Mutational series of a minibinder against a pesticin C-terminal domain-containing protein

The binder covered a largely helical surface of the target, a pesticin C-terminal domain-containing protein from Enterobacterales, where aliphatic and aromatic side chains were bordered by lysines and acidic residues. All structures and binding outcomes described here were computed, and none was measured experimentally.

Target sequence: MLEPKEGLLTFRAEGNNLACSRYYSRKLHWPGVASKCNAYGQGVTFGRGYDMKHRSAGEIIADLTYVGIPLGQAKKIAGGAYKSHCAASDFVKNNTGSTIELTEHQQLRLFEKVCARYVKDSIRFYYKYKKQNSVLWNKLHGTLQEVFVDMKYQGY

Starting sequence of the 64-residue binder: QRNSRFVRAAEGGEGETLVRRFSELSGSPRTTVEDAFDAMFSIMRRRARRRGRFPSRRLRILLQ

Folding the sequences together gives this model.
């Protein structure tokens, strides 16, 4: 099964591999309602919660080429950089037919690359905000660690 | 008097329910679960300007 060792909660919550599902995550998508796009501040999204709203085109290109996306496609997808609301909705509508889909392996690799940073941030922020007598990170049950990682993944 | 900020802030007793169920399923002491959730709550209050949902709904996925 192609699932990550860390961030499993986030991975499962941010999409699926069911091609007919509205939550299919391997193609370019936007998780809002197009007719009400001004109400949804989400960005252009690819894979398991790879949200481009706060990412530069350079970062997007580097991440996508790292997992094996051809440069031309990575540049096209990176046009989603910094978009939100209606701009993100329109970008997906205009480009989903001409952008490639991630393989399951590429989706996993993209997630693992990004998630590793959030795991490190989770540990750092846990120590910053924990009470003095709270247990060390390694003593937290794994599901508590995953909830903390998911919080960071969502941009907290 | 209850010390957990997460439990006090959660509506409708949801915080107490999540702490109890998480403690039961994980075998972690309730104070450990409360302290972890309090740390999460503190971070979320500080950084509320980002996309994100309070993780109570996602916790239910793990508990199922």
């Amino acid at each position: 099964m192609l699932e990550p060792k860390e961030g499993l909660l986030t991975f499962r919550a941010e999409g699926n591999n069911l091609a007919c599902s509205r939550y299919y995550s391997r193609k370019l998508h936007w998780p809002g309602v197009a007719s009400k796009c001004n109400a949804y501040g989400q960005g252009v999204t690819f894979g398991r919660g790879y949200d481009m709203k706060h990412r530069s085109a350079g970062e997007i290109i580097a991440d996508l080429t790292y997992v094996g996306i051809p440069l031309g496609q990575a540049k096209k997808i990176a046009g989603g950089a910094y978009k939100s609301h209606c701009a993100a909705s329109d970008f997906v509508k205009n480009n989903t037919g001409s952008t490639i889909e991630l393989t399951e392996h590429q989706q996993l690799r993209l997630f693992e690359k990004v998630c590793a940073r959030y795991v490190k941030d989770s540990i750092r922020f846990y120590y910053k905000y924990k009470k003095q007598n709270s247990v060390l990170w390694n003593k937290l049950h794994g599901t508590l660690q995953e909830v903390f990682v998911d919080m960071k993944y969502q941009g907290y | 008097q209850r010390n957990s900020r997460f439990v006090r802030a959660a509506e409708g007793g949801e915080g107490e329910t999540l702490v109890r169920r998480f403690s039961e399923l994980s075998g972690s002491p309730r104070t450990t679960v409360e302290d972890a959730f309090d740390a999460m709550f503190s971070i979320m209050r500080r950084r509320a300007r980002r996309r994100g949902r309070f993780p109570s709904r996602r916790l239910r996925i793990l508990l199922q």

The starting binder met this surface with its second, third and fourth helices. Each candidate carried one or more binder mutations and was compared with the parent sequence, meaning the best design up to that point, from which it was made.

(1) Arg46 to Asn and Arg47 to Asp in helix 3 were combined with Gly52 to Val in the following loop. Arg46 had hydrogen-bonded to target Tyr129, Arg47 had contacted target Phe125 and Tyr156, and Gly52 had grazed Tyr156. Predicted binding was essentially unchanged, and the parent sequence was kept. Asn46 preserved the hydrogen bond, Asp47 touched only Tyr156, and Val52 made no lasting contact. The arginines had lain near target Lys128 and Lys152, so relief of charge repulsion may have offset the lost contacts.

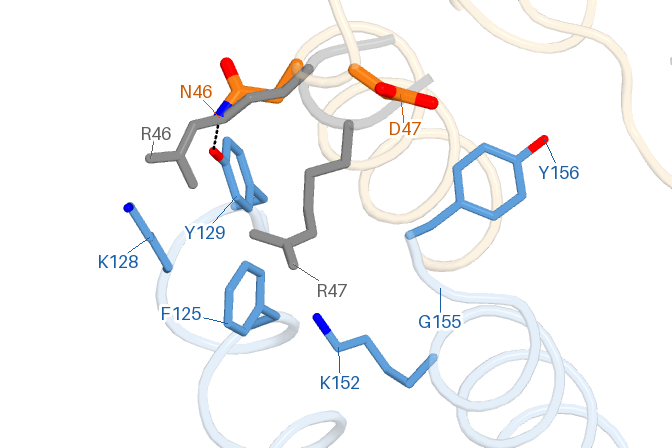
Arg47 to Asp and Arg46 to Asn, with old side chains in gray, new ones in orange, and target residues including Phe125, Tyr129 and Tyr156 in blue. Dashes in these pictures mark polar contacts in a single prediction; the text follows the consensus of the predictions, so the two can differ.

(2) Arg58 to Asn, in helix 4, replaced a residue that formed salt bridges with target Glu14 and Asp150. The mutation was computed to be about neutral and was not retained. Asn58 hydrogen-bonded to Asp150 and rested against target Leu9, which may have compensated for the missing ion pairs.

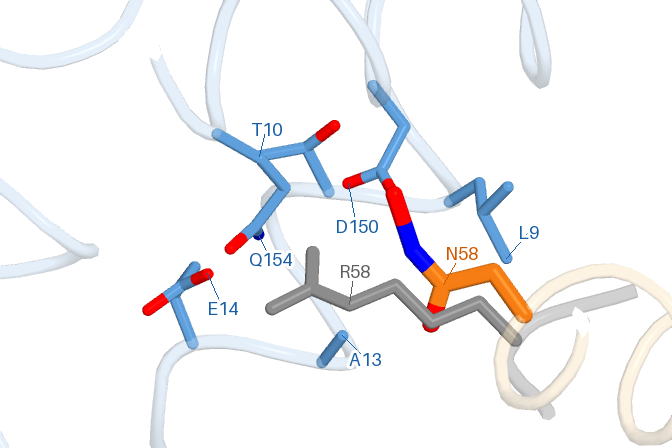
Arg58 to Asn beside target Leu9, Glu14, Asp150 and Gln154.

(3) Asp38 to Trp, Met44 to Phe and Arg51 to Asn were made together in helix 3. Asp38 had paired with target Lys131, Met44 had lain against target Met151 and Tyr156, and Arg51 had no consistent partner. Predicted binding was greatly reduced, and the candidate was discarded. It could not be placed reliably on the target. The bulky new rings may have been hard to accommodate, although no single mutation could be blamed.

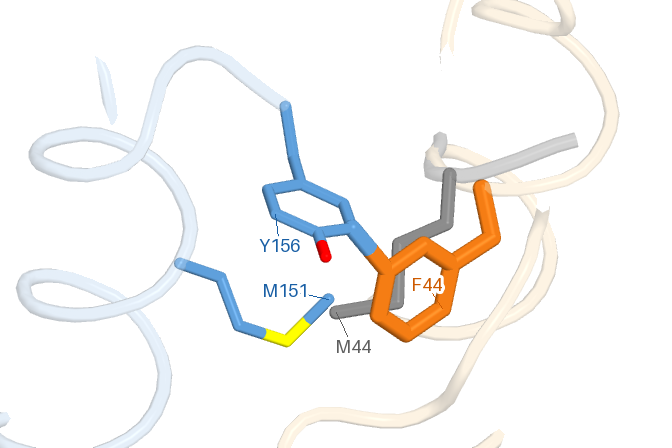
Met44 to Phe beside target Met151 and Tyr156.

(4) Phe22 to Arg changed a helix 2 residue whose ring covered target Thr143, Leu144 and Val147. The mutation was computed to be strongly unfavorable, and Phe22 stayed. No dependable binding arrangement emerged. A charged side chain was probably a poor match for this mostly nonpolar patch, where it would shed water without gaining a counter-charge.

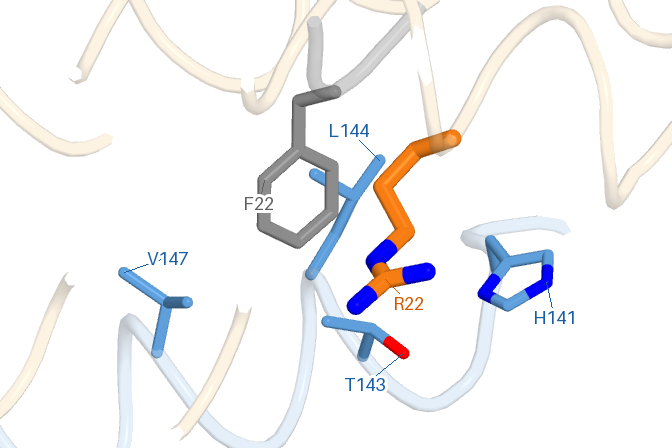
Phe22 to Arg with target His141, Thr143, Leu144 and Val147.

(5) Ser42 to Ala and Ile43 to Ser altered adjacent positions in helix 3. Ser42 had touched target Tyr129, while Ile43 had sat among target Phe125, Tyr129, Phe148 and Met151. Predicted binding was improved, and this candidate became the parent sequence. Ala42 remained on Tyr129, and Ser43 stayed against Phe125 and Tyr129 while adding hydrogen bonds to target Lys152. Nearby, binder Ala39 exchanged target Phe148 for Tyr126, and binder Asp38 lost its salt bridge. The new hydrogen bonds and the helix-forming tendency of alanine could both have helped, but their effects were not separated.

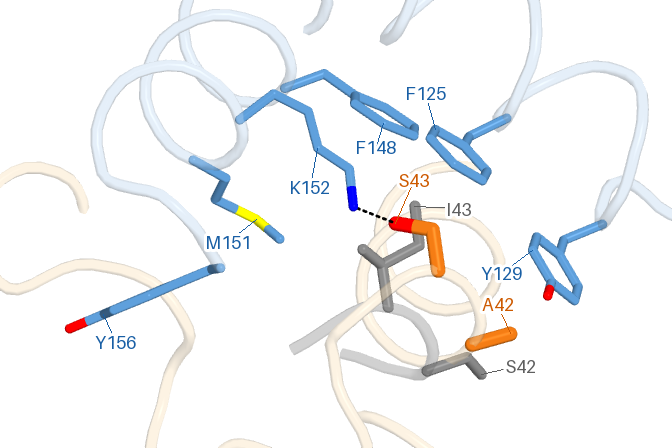
Ile43 to Ser and Ser42 to Ala with target Phe125, Tyr129, Phe148, Met151 and Lys152.

(6) Val33 to Phe enlarged a helix 3 side chain that rested on target Leu144. A large reduction in predicted binding followed, and the mutation was dropped. The position of the binder became too uncertain to assign contacts, suggesting that a rigid ring did not fit the space occupied by valine.

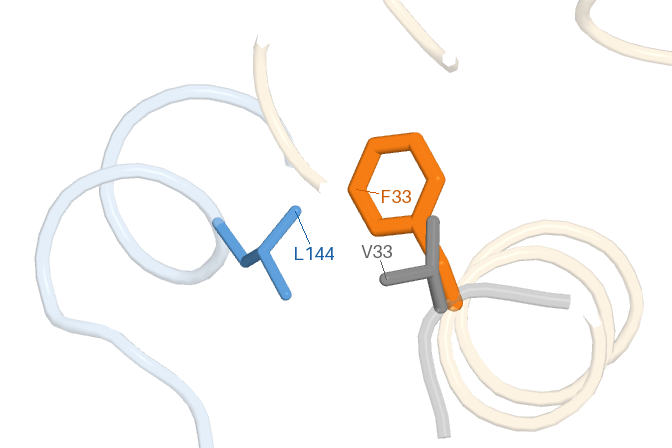
Val33 to Phe next to target Leu144.

(7) Val33 to Met put a longer, flexible side chain at the same contact with target Leu144. This was computed to be unfavorable, so valine was kept. Met33 still reached Leu144, but surrounding contacts changed, and binder Asp35 lost its hydrogen bond to target Ser134. Both substitutions at this position were consistent with a tight space, to which methionine could adapt more readily than phenylalanine.

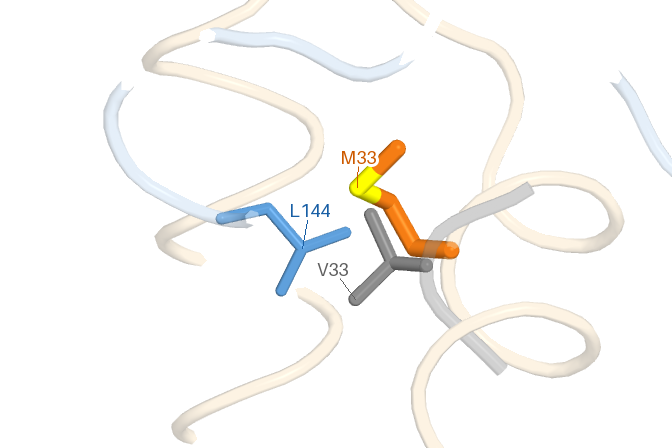
Val33 to Met next to target Leu144.

(8) Ala39 to Val in helix 3 was paired with Leu62 to Tyr in helix 4. Ala39 had lain against target Tyr126 and Tyr129, whereas Leu62 had only brushed target Thr143 and Val147. Predicted binding was reduced, and neither mutation was carried forward. Val39 additionally reached target Phe125, Lys130 and Phe148, and Tyr62 met target Leu9 and Val147. However, binder Ala42 and Ser43 both lost contact with Tyr129. The extra bulk may have disturbed the seating of helix 3, although either mutation could have been responsible.

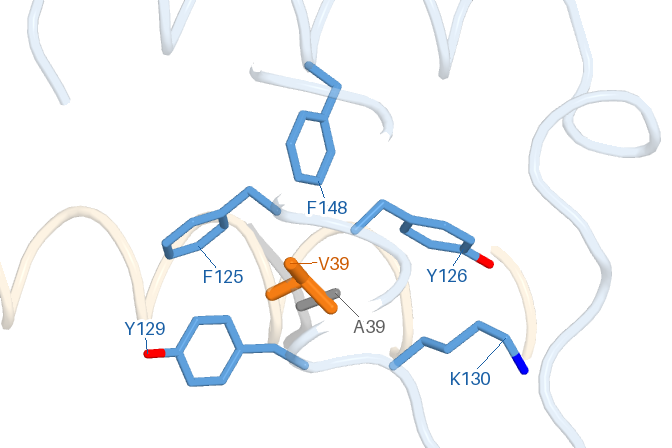
Ala39 to Val among target Phe125, Tyr126, Tyr129, Lys130 and Phe148.

(9) Met40 to Ile changed the helix 3 residue lying on target Val147, Phe148 and Met151. The mutation was computed to be favorable and entered the parent sequence. Ile40 kept the same partners. Elsewhere, binder Leu25 gained contact with target Thr143 and binder Ser26 formed a backbone hydrogen bond with target His141, while some packing on target Leu144 was lost. A small adjustment in fit was plausible, but the contacts did not clearly explain the gain.

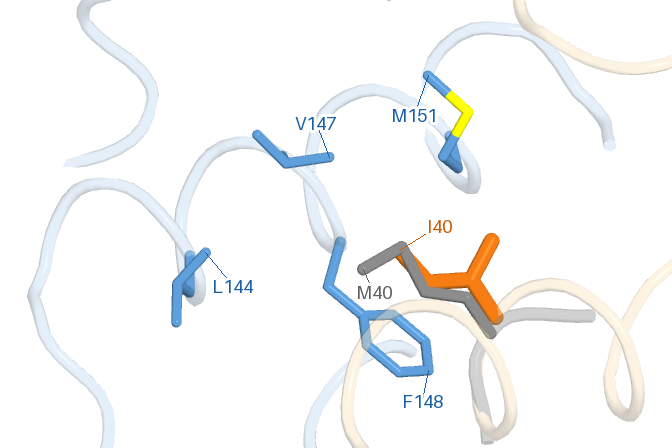
Met40 to Ile with target Leu144, Val147, Phe148 and Met151.

(10) Thr32 to Ile, Ile40 to Met and Ala48 to Val were introduced along helix 3. Thr32 had skimmed target Val135, Leu140 and Leu144, Ile40 had covered target Val147, Phe148 and Met151, and Ala48 had lacked a stable contact. Predicted binding was improved, and all three mutations passed into the parent sequence. Ile32 remained peripheral, Met40 kept the same partners, and Val48 reached target Tyr156. Binder Ala36 and Phe37 also gained packing on target Leu140 and Leu144, respectively. Since isoleucine had outperformed methionine at position 40 in isolation, the benefit probably involved Val48 or Ile32, though neither was tested alone.

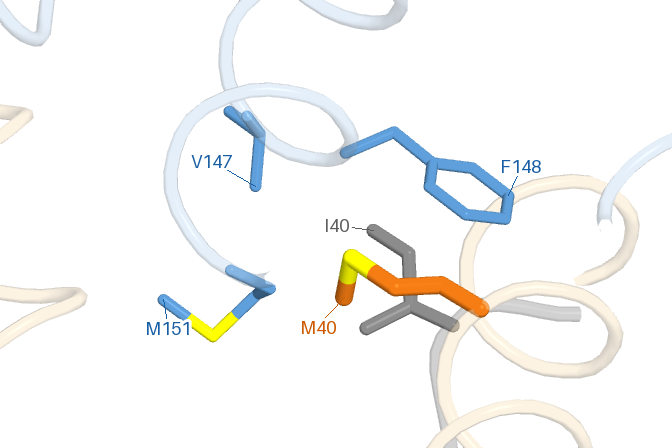
Ile40 to Met with target Val147, Phe148 and Met151.

(11) Phe22 to Leu substituted a smaller hydrophobic side chain for the helix 2 ring on target Thr143 and Val147. Predicted binding was sharply reduced, and the parent sequence stood. Leu22 touched target Leu144 instead, binder Leu25 left Thr143, and binder Ser26 lost its backbone hydrogen bond with target His141. Taken with the arginine variant, this suggested that the size and shape of the ring, beyond hydrophobicity alone, held helix 2 in place.

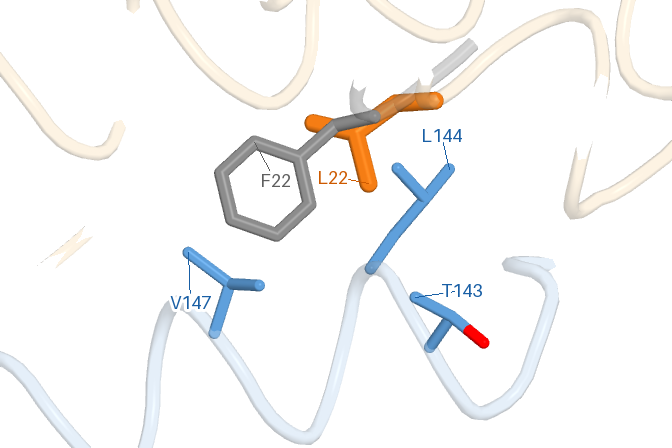
Phe22 to Leu beside target Thr143, Leu144 and Val147.

(12) Ile61 to Val shortened a helix 4 residue in marginal contact with target Ala13. Predicted binding was effectively unchanged, and the mutation was not adopted. Val61 approached Ala13 just as loosely, so the missing carbon probably contributed little to the interface.

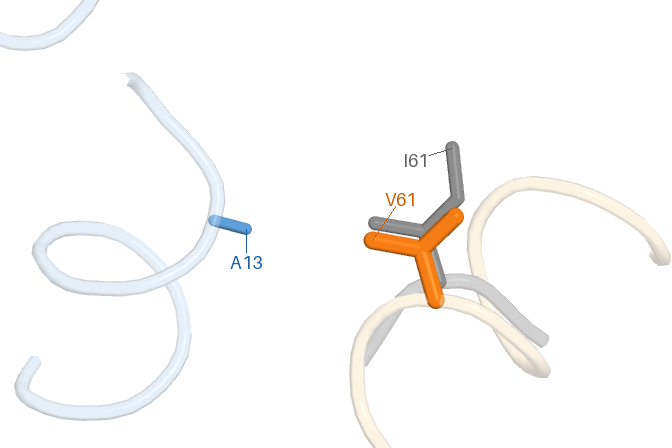
Ile61 to Val near target Ala13.

(13) Ser26 to Thr in helix 2 accompanied Arg47 to Gln in helix 3. Ser26 had contacted target His141, Thr143 and Leu144, and Arg47 had hydrogen-bonded to the backbone of target Gly155 and Tyr156. The pair was computed to be roughly neutral, leaving the parent sequence as it was. Thr26 kept the packing without the backbone hydrogen bond to His141, and Gln47 simply leaned on Tyr156. The lost hydrogen bonds may have offered little advantage over bonds to water.

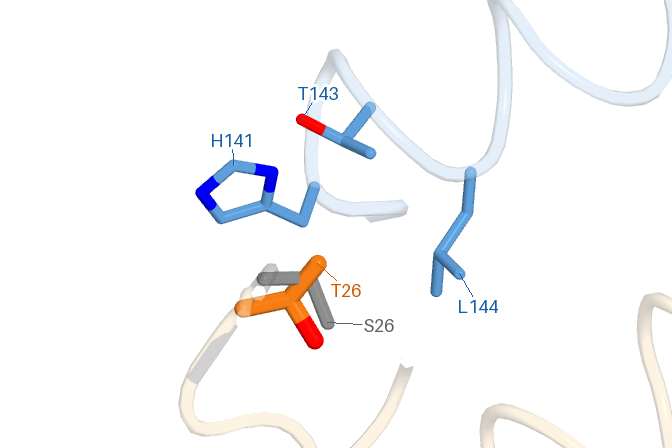
Ser26 to Thr with target His141, Thr143 and Leu144.

(14) Ser26 to Thr was next combined with Arg47 to Asp and Arg51 to Leu. Ser26 had sat against target His141, Thr143 and Leu144, while the two helix 3 arginines had hydrogen-bonded to the target backbone between Gln154 and Tyr156. There was no appreciable change in predicted binding, and the candidate was set aside. Thr26 packed as before, and neither Asp47 nor Leu51 held a persistent contact. Binder Arg45 now bonded to the backbone of target Gly155, perhaps standing in for the removed arginines.

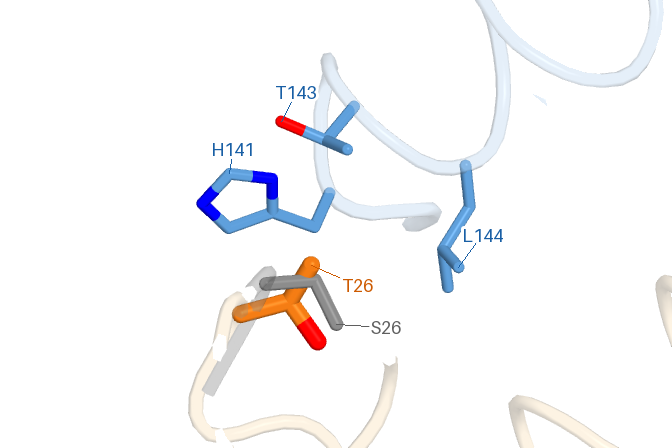
Ser26 to Thr in this candidate, alongside target His141, Thr143 and Leu144.

(15) Val33 to Met, Ser43 to Phe and Met44 to Phe each added volume to helix 3. Val33 had touched target Leu144, Ser43 had hydrogen-bonded to target Lys152, and Met44 had lain on target Met151 and Tyr156. The combination was computed to be highly unfavorable and was rejected. No trustworthy model of the complex was obtained. Met33 had already been unfavorable alone, and the rings may have added crowding, with Phe43 also removing the serine hydroxyl.

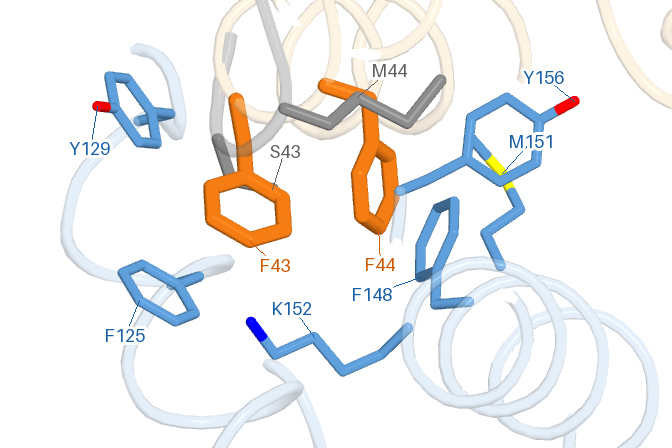
Ser43 to Phe and Met44 to Phe with target Phe125, Tyr129, Met151, Lys152 and Tyr156.

(16) Met40 to Tyr, Ala42 to Ile and Met44 to Phe changed the middle of helix 3. Met40 had contacted target Val147, Phe148 and Met151, Ala42 had touched target Tyr129, and Met44 had spanned target Met151 and Tyr156. Predicted binding was reduced, so the parent sequence was retained. The binder shifted: Tyr40 hydrogen-bonded to the backbone of target Ser122, Phe44 traded Tyr156 for Phe148, and Ile42 stayed on Tyr129. Binder Ser26 lost its hydrogen bond with target His141. The larger side chains together appeared to have pushed the binder into a less complementary position.

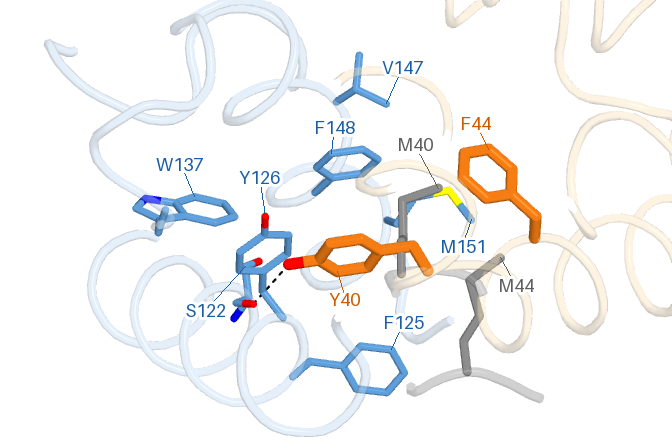
Met40 to Tyr and Met44 to Phe among target Ser122, Phe125, Tyr126, Val147, Phe148 and Met151.

The best design overall was candidate 10, which differed from the start by Thr32 to Ile, Ser42 to Ala, Ile43 to Ser and Ala48 to Val. Its predicted binding was greatly improved over the starting design, and its interface was modelled with confidence.

Final sequence: QRNSRFVRAAEGGEGETLVRRFSELSGSPRTIVEDAFDAMFASMRRRVRRRGRFPSRRLRILLQ

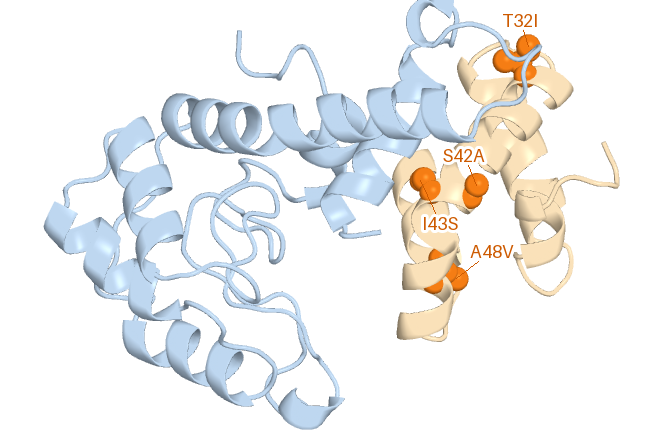
The final complex, with the target in pale blue, the binder in pale orange and side chains that differ from the start as orange spheres.

The predictions favored a closely fitted, mostly nonpolar interface. The target patch of Thr143, Leu144 and Val147 was best served by an aromatic ring at binder position 22 and a compact valine at 33. Facing target Tyr129 and its aromatic neighbors, the preferred binder residues were small: alanine at 39 and 42, and serine at 43, within hydrogen-bonding reach of target Lys152. Isoleucine or methionine at binder position 40 covered target Val147, Phe148 and Met151, while binder Met44 and Val48 extended the packing to target Tyr156. The preferences at 39, 42, 43, 44 and 48 rested on combined mutations only.

Binder positions 26, 46, 47, 51, 58 and 61 accepted substitutions with little predicted effect, even where hydrogen bonds or salt bridges disappeared. The predictions argued against replacing Phe22 with a charged or smaller side chain, enlarging Val33, or loading the contact face of helix 3 with bulky residues, even when the larger side chains reached more of the target.